The target is a DUF397 domain-containing protein from Jiangella.

Target sequence: MTTEPEECAVKWCNETGEHSVHRLYLTSLCAWRGSWLLGVNTVQANHDTPHVELTASTKQGRPAIVPLDPAEAKTVGRALIEAASRATR

Starting antibody Fv, with heavy (HC) and light (LC) chains each numbered sequentially: VH: QVQLQQSGPELVRPGVSVKISCKGSGYRFTNYDIHWVKQSHAKSLEWIGVFDRIIDVANYNQKFKGRATMTVDKSSSTAYMELARLTSEDSAIYYCAREVRRGVFYRVLLYWGQGTSVTVSS VL: DIVLTQSPASLAVSLGQRATISCRASESIRFWYLNNLNWFQQKPGQPPKLLISAASKLESGVPARFIGSGSGTDFSLNIHPVEEDDTAMYFCQQFLMRPWTFGGGTKLEIK

Backbone model:
């Protein structure tokens, strides 16, 4: 077994090793029959308030990283749930 | 020190279920996802699935969907995988493994339990 | 499902020589800069142990004589010089698309 550094002092952070930007890596998945990668994480840098990053990319493109404040992230999340509910039959 | 301790060996008859436990220690259990992997007697490895501990949703390999049930008890820092309607082809070693993230899409199974042997015998 | 084909299935190598294990993916598992391939070593009675992540990134505590290379669909693990402790099964594994899949394994023996 390899040894890892002690856990980050920021309790929600699941970044490992020495780091100055704290992250909670949440969902990531390969979507739409493998043509897209999507990821969500919480990010905190430079003693700022935490925000959300939504990451999306095709296999060939540079990932698009969309920063969202918590309220914006909540709005997008609720809309996604509603859209999925309506598409499920 | 990160440790995943699995429950002991199971000897069962065809048609029944088995539930395997995986207790995590030495880390904040709810910060990382737990995966389950099957290793058959032919030494081949099959990914069973992952439990997303944030949204409390399991994602299964289609080969196991409907038979495998993965859950987590956060209060006891224990993950579970139940496999139903067992056949002799389910005789294998079952591992839990803890994910480490090294980037948004960079996922690694760094820590593994010791494995749980399941033998299905008529 | 992304199929990983390892070769050879079995390999016998003299102490101090070079062992080369190949892993081919049924479709590209590279996404932007990230090759979504890991290498594991497994000794009898033990769980798999991660050696190399992202095709070429050596894990902490793993000797530098383990070298992963390749990109896209064609990957290799080189062990040079081979030591007695290297007797094990070796597996490649992709993490791009679910279900995650493993290669069939390569048994390395020291002559």
């Amino acid at each position: 077994m390899t040894t890892e550094p002690e856990e980050c002092a920021v309790k929600w952070c699941n970044e490992t090793g020495e780091h100055s930007v704290h992250r909670l890596y949440l969902t990531s998945l390969c979507a739409w029959r493998g043509s897209w990668l999507l990821g969500v994480n919480t990010v905190q840098a430079n003693h700022d308030t935490p925000h959300v990053e939504l990451t999306a990319s095709t296999k060939q493109g540079r990932p698009a990283i969309v920063p969202l404040d918590p309220a914006e992230a909540k709005t997008v999340g609720r809309a996604l749930i509603e859209a999925a509910s309506r598409a499920t039959r | 020190q990160v440790q995943l301790q699995q429950s002991g060996p199971e000897l069962v008859r065809p048609g029944v279920s088995v539930k395997i436990s995986c207790k995590g220690s030495g880390y904040r259990f709810t910060n990382y996802d737990i995966h389950w992997v099957k290793q058959s007697h032919a030494k081949s490895l099959e990914w069973i699935g992952v439990f997303d501990r944030i949204i409390d949703v399991a994602n299964y390999n289609q080969k196991f969907k409907g038979r495998a049930t993965m859950t987590v008890d956060k209060s006891s820092s224990t993950a579970y995988m139940e496999l139903a309607r067992l056949t002799s082809e389910d005789s294998a070693i079952y591992y839990c493994a803890r994910e480490v993230r090294r980037g948004v899409f960079y996922r690694v199974l760094l820590y593994w339990g010791q494995g749980t042997s399941v033998t299905v015998s008529s | 499902d992304i199929v990983l084909t390892q070769s050879p299935a079995s390999l016998a190598v003299s102490l101090g020589q070079r062992a080369t294990i190949s892993c081919r993916a049924s479709e590209s598992i590279r996404f932007w800069y990230l090759n979504n391939l890991n290498w594991f070593q497994q000794k009898p009675g033990q769980p798999p142990k991660l050696l190399i992540s992202a095709a070429s990134k050596l894990e902490s505590g793993v000797p530098a004589r383990f070298i992963g290379s390749g990109s896209g669909t064609d990957f290799s693990l080189n062990i040079h010089p081979v030591e007695e402790d290297d007797t094990a099964m070796y597996f490649c594994q992709q993490f791009l698309m679910r279900p995650w899949t493993f290669g069939g394994g390569t048994k390395l023996e020291i002559k």

All structures here are computed, and every gain, loss or preservation of binding is a prediction rather than a measurement.

The first mutant carries tyrosine in place of HC Arg28, histidine for HC Arg98, lysine for HC Arg101 and isoleucine for LC Leu96. The arginines engage target Glu7, Glu4 and the Tyr25–Ser28 strand respectively, and the leucine rests on target Leu37. With these substitutions, predicted binding weakens sharply. No reliable complex emerges, though forfeited salt bridges to the glutamates may contribute.

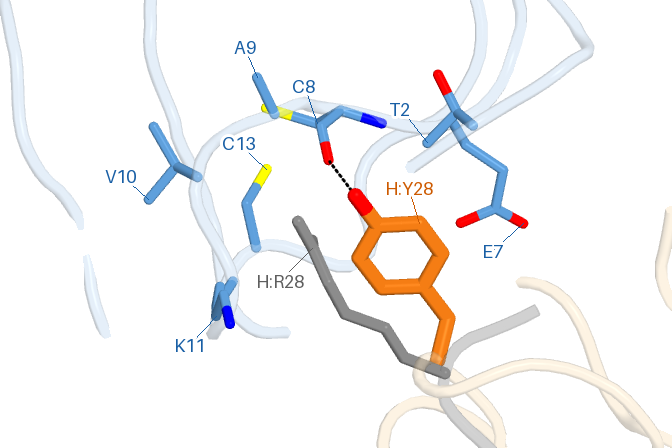
Tyrosine in place of HC Arg28 near target Glu7 and Lys11, with the old side chain gray, the new one orange and the target blue. These views use one predicted model apiece and draw its polar contacts as dashes; a bond that most other predictions lack is treated as absent in the text.

Next, histidine replaces HC Asn31, isoleucine HC Arg101, and tryptophan both HC Phe105 and LC Phe31. The asparagine hydrogen-bonds to the backbone of target Lys11 and Cys13, while the phenylalanines share target Leu37. Computed affinity stands far below that of the parent sequence. The binding geometry is uncertain, but enlarging both rings could crowd Leu37.

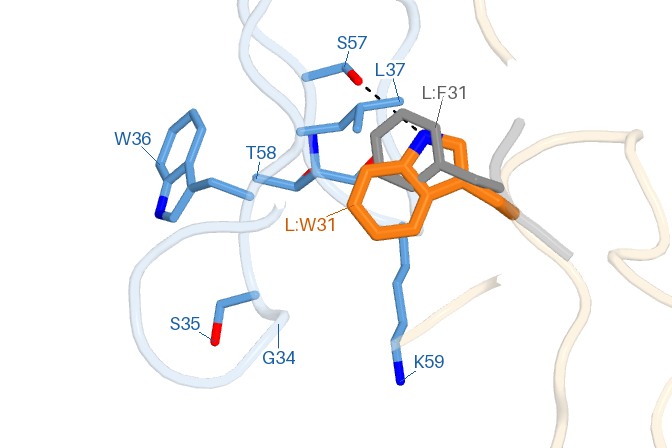
Tryptophan in place of LC Phe31, with target Leu37 and Ser57–Lys59.

A related mutant has arginine for HC Asn31, methionine for HC Arg101 and tryptophan for HC Phe105, altering contacts with target Cys13, Leu26 and Leu37 respectively. The target is expected to find it a much looser partner. Again no dependable structure results, so retaining LC Phe31 is not enough to accommodate changes at these positions.

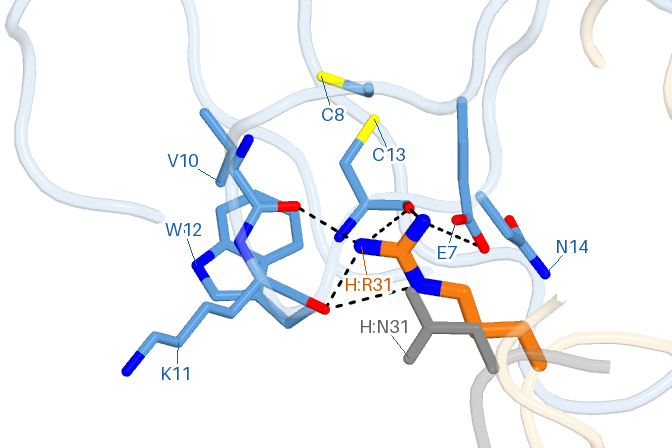
Arginine in place of HC Asn31, with target Lys11–Asn14.

Lysine in place of HC Tyr27 is paired with arginine in place of HC Val100. The tyrosine only grazes target Glu7, and the valine target Glu4 and Thr16. This mutant's modelled grip is far looser than before, and it cannot be placed with confidence. Such faint contacts do not explain the loss; the original residues may support their own loops.

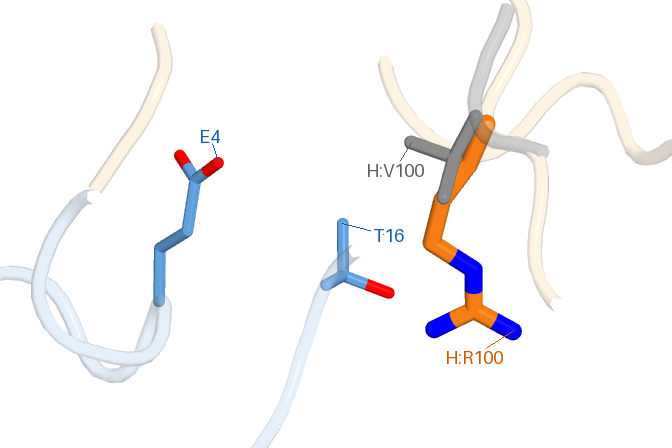
Arginine in place of HC Val100, with target Glu4 and Thr16.

Arginine then replaces HC Ile55, lysine HC Arg107 and methionine HC Leu110. The isoleucine has no lasting contact, the arginine hydrogen-bonds to the backbone and side chain of target Ser28, and the leucine lies against target Glu4. With these substitutions, predicted binding holds about steady. Lysine still bonds to Ser28, apparently an adequate stand-in, while the other new residues make no stable contact. The starting design remains the parent sequence.

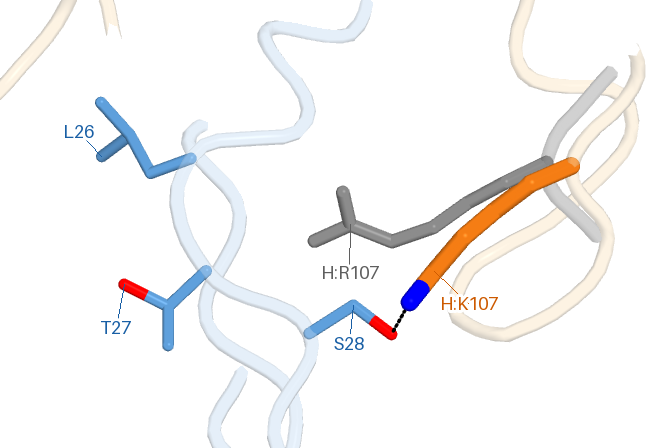
Lysine in place of HC Arg107, with target Leu26–Ser28.

Another mutant introduces serine for HC Arg98, lysine for HC Val100 and tyrosine for HC Phe105. These positions supply the salt bridge to target Glu4, a glancing contact with target Thr16, and packing against target Leu37, Leu38 and Thr55. Computed affinity falls below that of the parent sequence. Lysine settles against Thr16, but the salt bridge disappears, and tyrosine touches Leu37 and target Pro63 while leaving Leu38 and Thr55. Its hydroxyl may fit this largely nonpolar patch poorly.

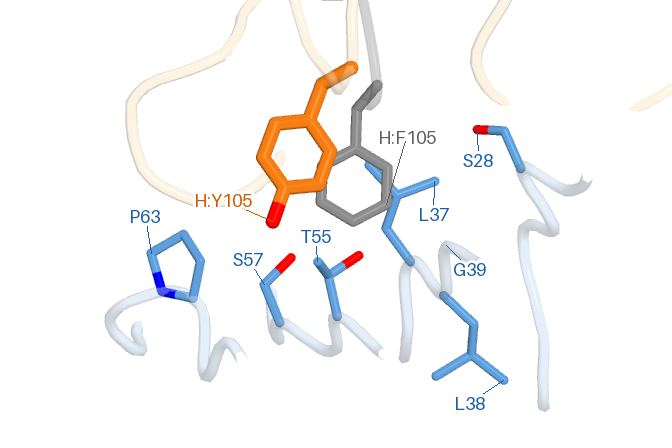
Tyrosine in place of HC Phe105, with target Leu37, Thr55 and Pro63.

Histidine in place of HC Tyr32, which leans on target Asn14, is combined with lysine in place of HC Arg107, the partner of target Ser28. The target is predicted to find this a tighter partner, and it becomes the parent sequence. Histidine keeps the Asn14 contact and lysine bonds to the Ser28 backbone. The compact polar ring may suit asparagine, but no added contact explains the gain, and neither substitution is tested alone.

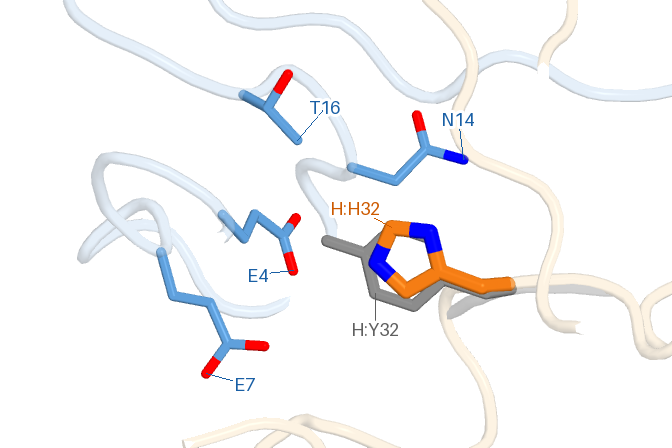
Histidine in place of HC Tyr32, with target Asn14 and Thr16.

In this background, proline replaces HC Arg53, valine HC Lys107, leucine LC Ser28 and glutamate LC Arg30. The HC residues bond to the backbone of target Tyr25 and Ser28 respectively; the LC serine bonds through its backbone to target Lys59, which the LC arginine skims. The mutant's computed grip is looser than before. Proline and valine lose contact, and both LC replacements merely brush Lys59. Removing several polar links together is a plausible cause.

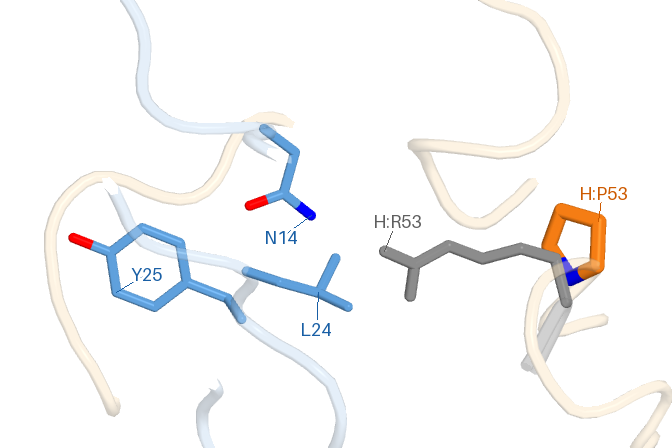
Proline in place of HC Arg53, with target Leu24 and Tyr25.

Valine for HC Lys107 is also tried with glutamine for HC Arg101, which lies on target Tyr25 and bonds to the backbone of target Leu26. With this pair, predicted binding weakens greatly. Glutamine still reaches Tyr25, but neither replacement hydrogen-bonds to the strand. The third HC loop probably needs at least one side chain anchored to that backbone.

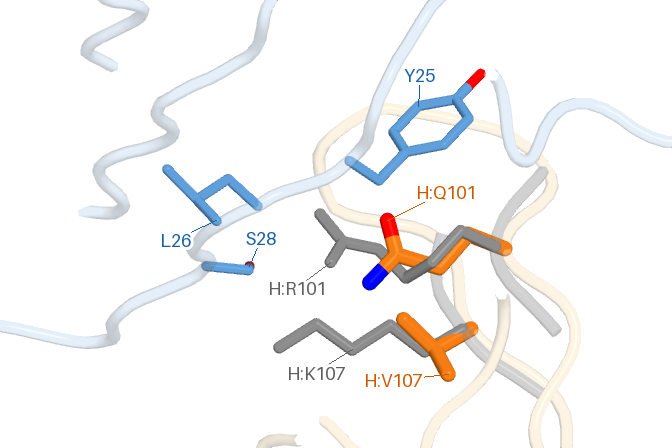
Glutamine for HC Arg101 and valine for HC Lys107, with target Tyr25, Leu26 and Ser28.

Alanine in place of HC Asn31 and aspartate in place of HC Lys107 change the residues bonded to the backbone of target Lys11, Cys13 and Ser28. Modelled affinity stands well below that of the parent sequence. Alanine retains only a main-chain bond to target Asn14. Aspartate, short and unable to donate a hydrogen bond to a carbonyl, loses Ser28, and neighbouring bonds to that strand lapse too, suggesting a loosened loop.

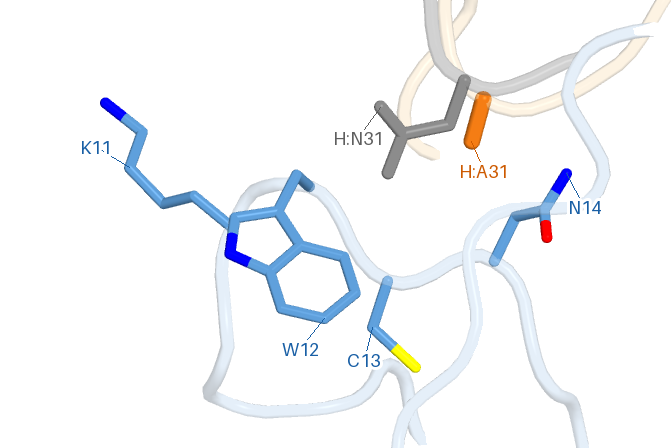
Alanine in place of HC Asn31, with target Lys11–Asn14.

Asparagine next replaces HC Tyr27, at the fringe of target Glu7, and isoleucine replaces LC Leu96, which meets target Cys30 and Leu37. The target is expected to find this mutant a looser partner. Isoleucine keeps Leu37 but gives up Cys30, perhaps because it branches closer to the backbone. Asparagine stays marginal to Glu7, though losing the tyrosine ring could also matter.

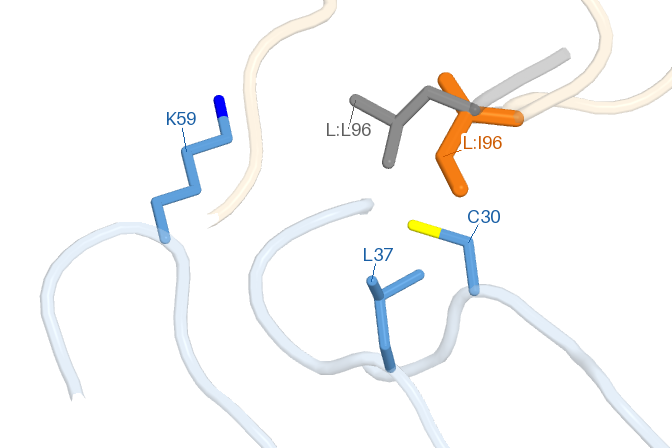
Isoleucine in place of LC Leu96, with target Cys30 and Leu37.

The next mutant has glycine for HC Arg101, threonine for HC Tyr111, leucine for LC Phe31 and valine for LC Leu96. The original residues cover target Tyr25, Thr3–Glu4, Leu37 with Ser57–Lys59, and Cys30 respectively. Its predicted grip is much looser than before. No trustworthy arrangement is found; every substitution shrinks a side chain, which probably strips away too much packing.

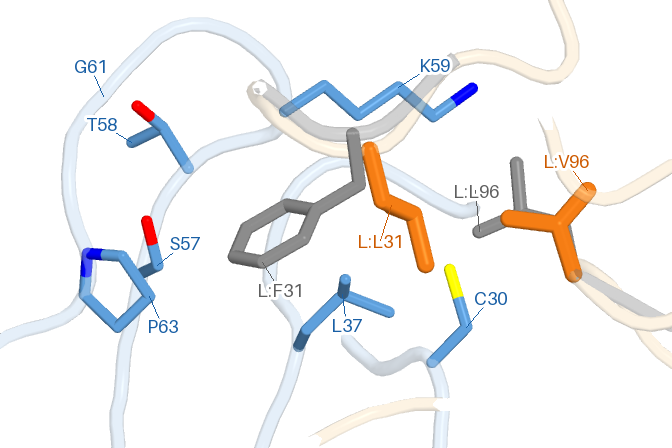
Leucine for LC Phe31 and valine for LC Leu96, overlaid on the parent's pose, with target Cys30, Leu37 and Ser57–Lys59.

Glutamate in place of HC Asp52 and tyrosine in place of HC Arg101 come with glutamate in place of LC Arg98. The aspartate barely reaches target Thr27, the LC arginine grazes target Ser28, and the HC arginine holds target Tyr25 and Leu26. With these substitutions, computed binding improves, and all are carried forward. HC Glu52, one carbon longer, hydrogen-bonds to Thr27, while LC Glu98 makes no steady contact. Tyrosine lies on Tyr25 and bonds to the Ser28 backbone, suggesting that position 101 needs reach and a donor more than a charge. The strand bonds of HC Arg53 and HC Val104 disappear, so they seem dispensable.

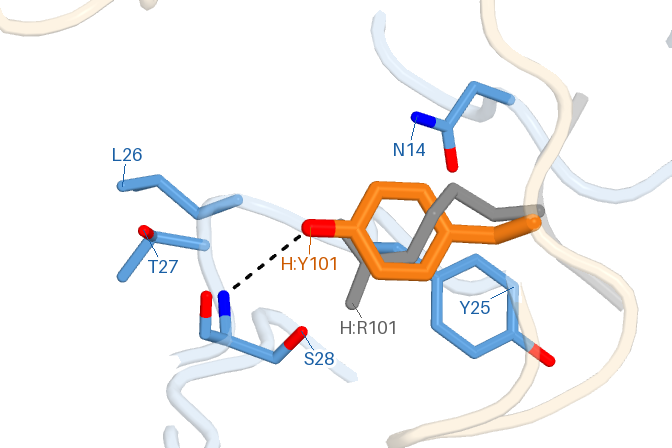
Tyrosine in place of HC Arg101, with target Tyr25–Ser28.

Alanine now replaces HC Thr30, leucine HC Asn31, isoleucine HC Ala58 and aspartate LC Tyr33. Only the asparagine has lasting contacts, with target Lys11, Cys13 and Asn14. Predicted affinity stands above that of the parent sequence, which this mutant succeeds. Leucine keeps the main-chain bond to Asn14 and trades the side-chain bonds for packing against target Trp12, a contact that alanine did not make. That nonpolar fit is a likely benefit, although the other substitutions could act indirectly.

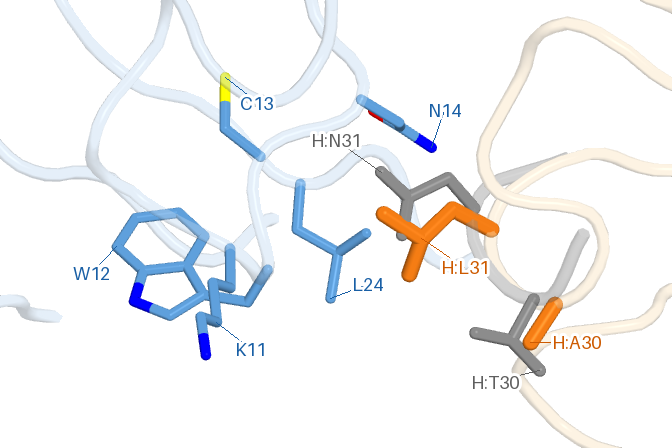
Leucine for HC Asn31 and alanine for HC Thr30, with target Lys11–Asn14.

Tyrosine in place of HC Val100, which skims target Thr16, accompanies glutamine in place of LC Trp32, which spreads over target Gln60–Pro63 and pairs its backbone with that of target Lys59. The target is predicted to find this a looser partner. Tyrosine packs against and hydrogen-bonds to Thr16, and glutamine bonds to the backbone of target Thr58 and Gly61. These polar gains apparently fail to repay the broad indole surface and the lost backbone pairing.

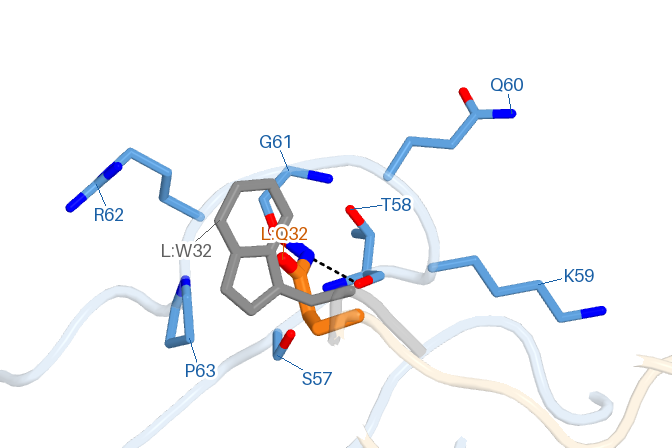
Glutamine in place of LC Trp32, with target Thr58–Pro63.

Asparagine returns in place of HC Leu31, with leucine for HC Glu52 and tryptophan for HC Phe105. The outgoing residues contact target Trp12, Thr27 and the patch around Leu37 respectively. This mutant's modelled grip is far looser than before. Asparagine recovers its backbone bonds but leaves Trp12, leucine cannot bond to Thr27, and tryptophan gains target Ala56 while losing target Leu38. Each change could contribute.

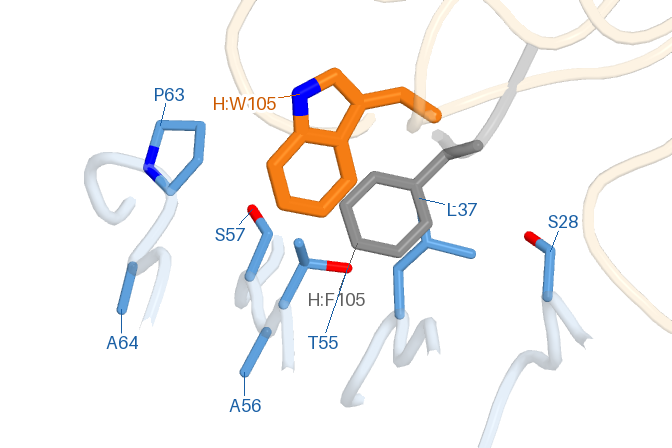
Tryptophan in place of HC Phe105, with target Leu37, Thr55–Ser57 and Pro63.

The best design is therefore the parent sequence that introduced HC Leu31. It is predicted to bind far better than the starting antibody, with a confidently modelled interface.

Final sequence: VH: QVQLQQSGPELVRPGVSVKISCKGSGYRFALHDIHWVKQSHAKSLEWIGVFERIIDVINYNQKFKGRATMTVDKSSSTAYMELARLTSEDSAIYYCAREVYRGVFYKVLLYWGQGTSVTVSS VL: DIVLTQSPASLAVSLGQRATISCRASESIRFWDLNNLNWFQQKPGQPPKLLISAASKLESGVPARFIGSGSGTDFSLNIHPVEEDDTAMYFCQQFLMEPWTFGGGTKLEIK

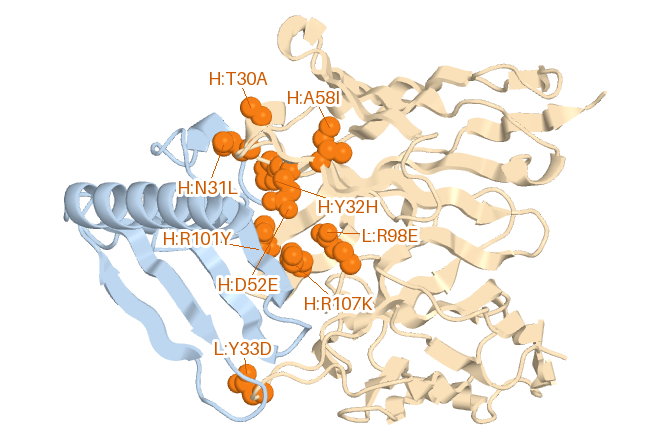
The final complex, with the target pale blue, the binder pale orange and side chains differing from the start as orange spheres.

The predictions favor a nonpolar core around target Leu37, built from phenylalanines at HC 105 and LC 31 and leucine at LC 96, with tryptophan at LC 32 covering target Gln60–Pro63. Along the target's Tyr25–Ser28 strand, they favor long hydrogen-bonding side chains: glutamate at HC 52, tyrosine at HC 101 and lysine at HC 107. At the target's Val10–Asn14 loop, they favor arginine at HC 28 for the backbone, leucine at HC 31 for Trp12 and histidine at HC 32 for Asn14.

Because the substitutions come in groups, the cautions apply to combinations. The predictions disfavor those that enlarge HC Phe105, reshape LC Leu96, shrink the LC aromatics, put valine or aspartate at HC 107, or replace HC Tyr27, HC Arg98 or HC Val100.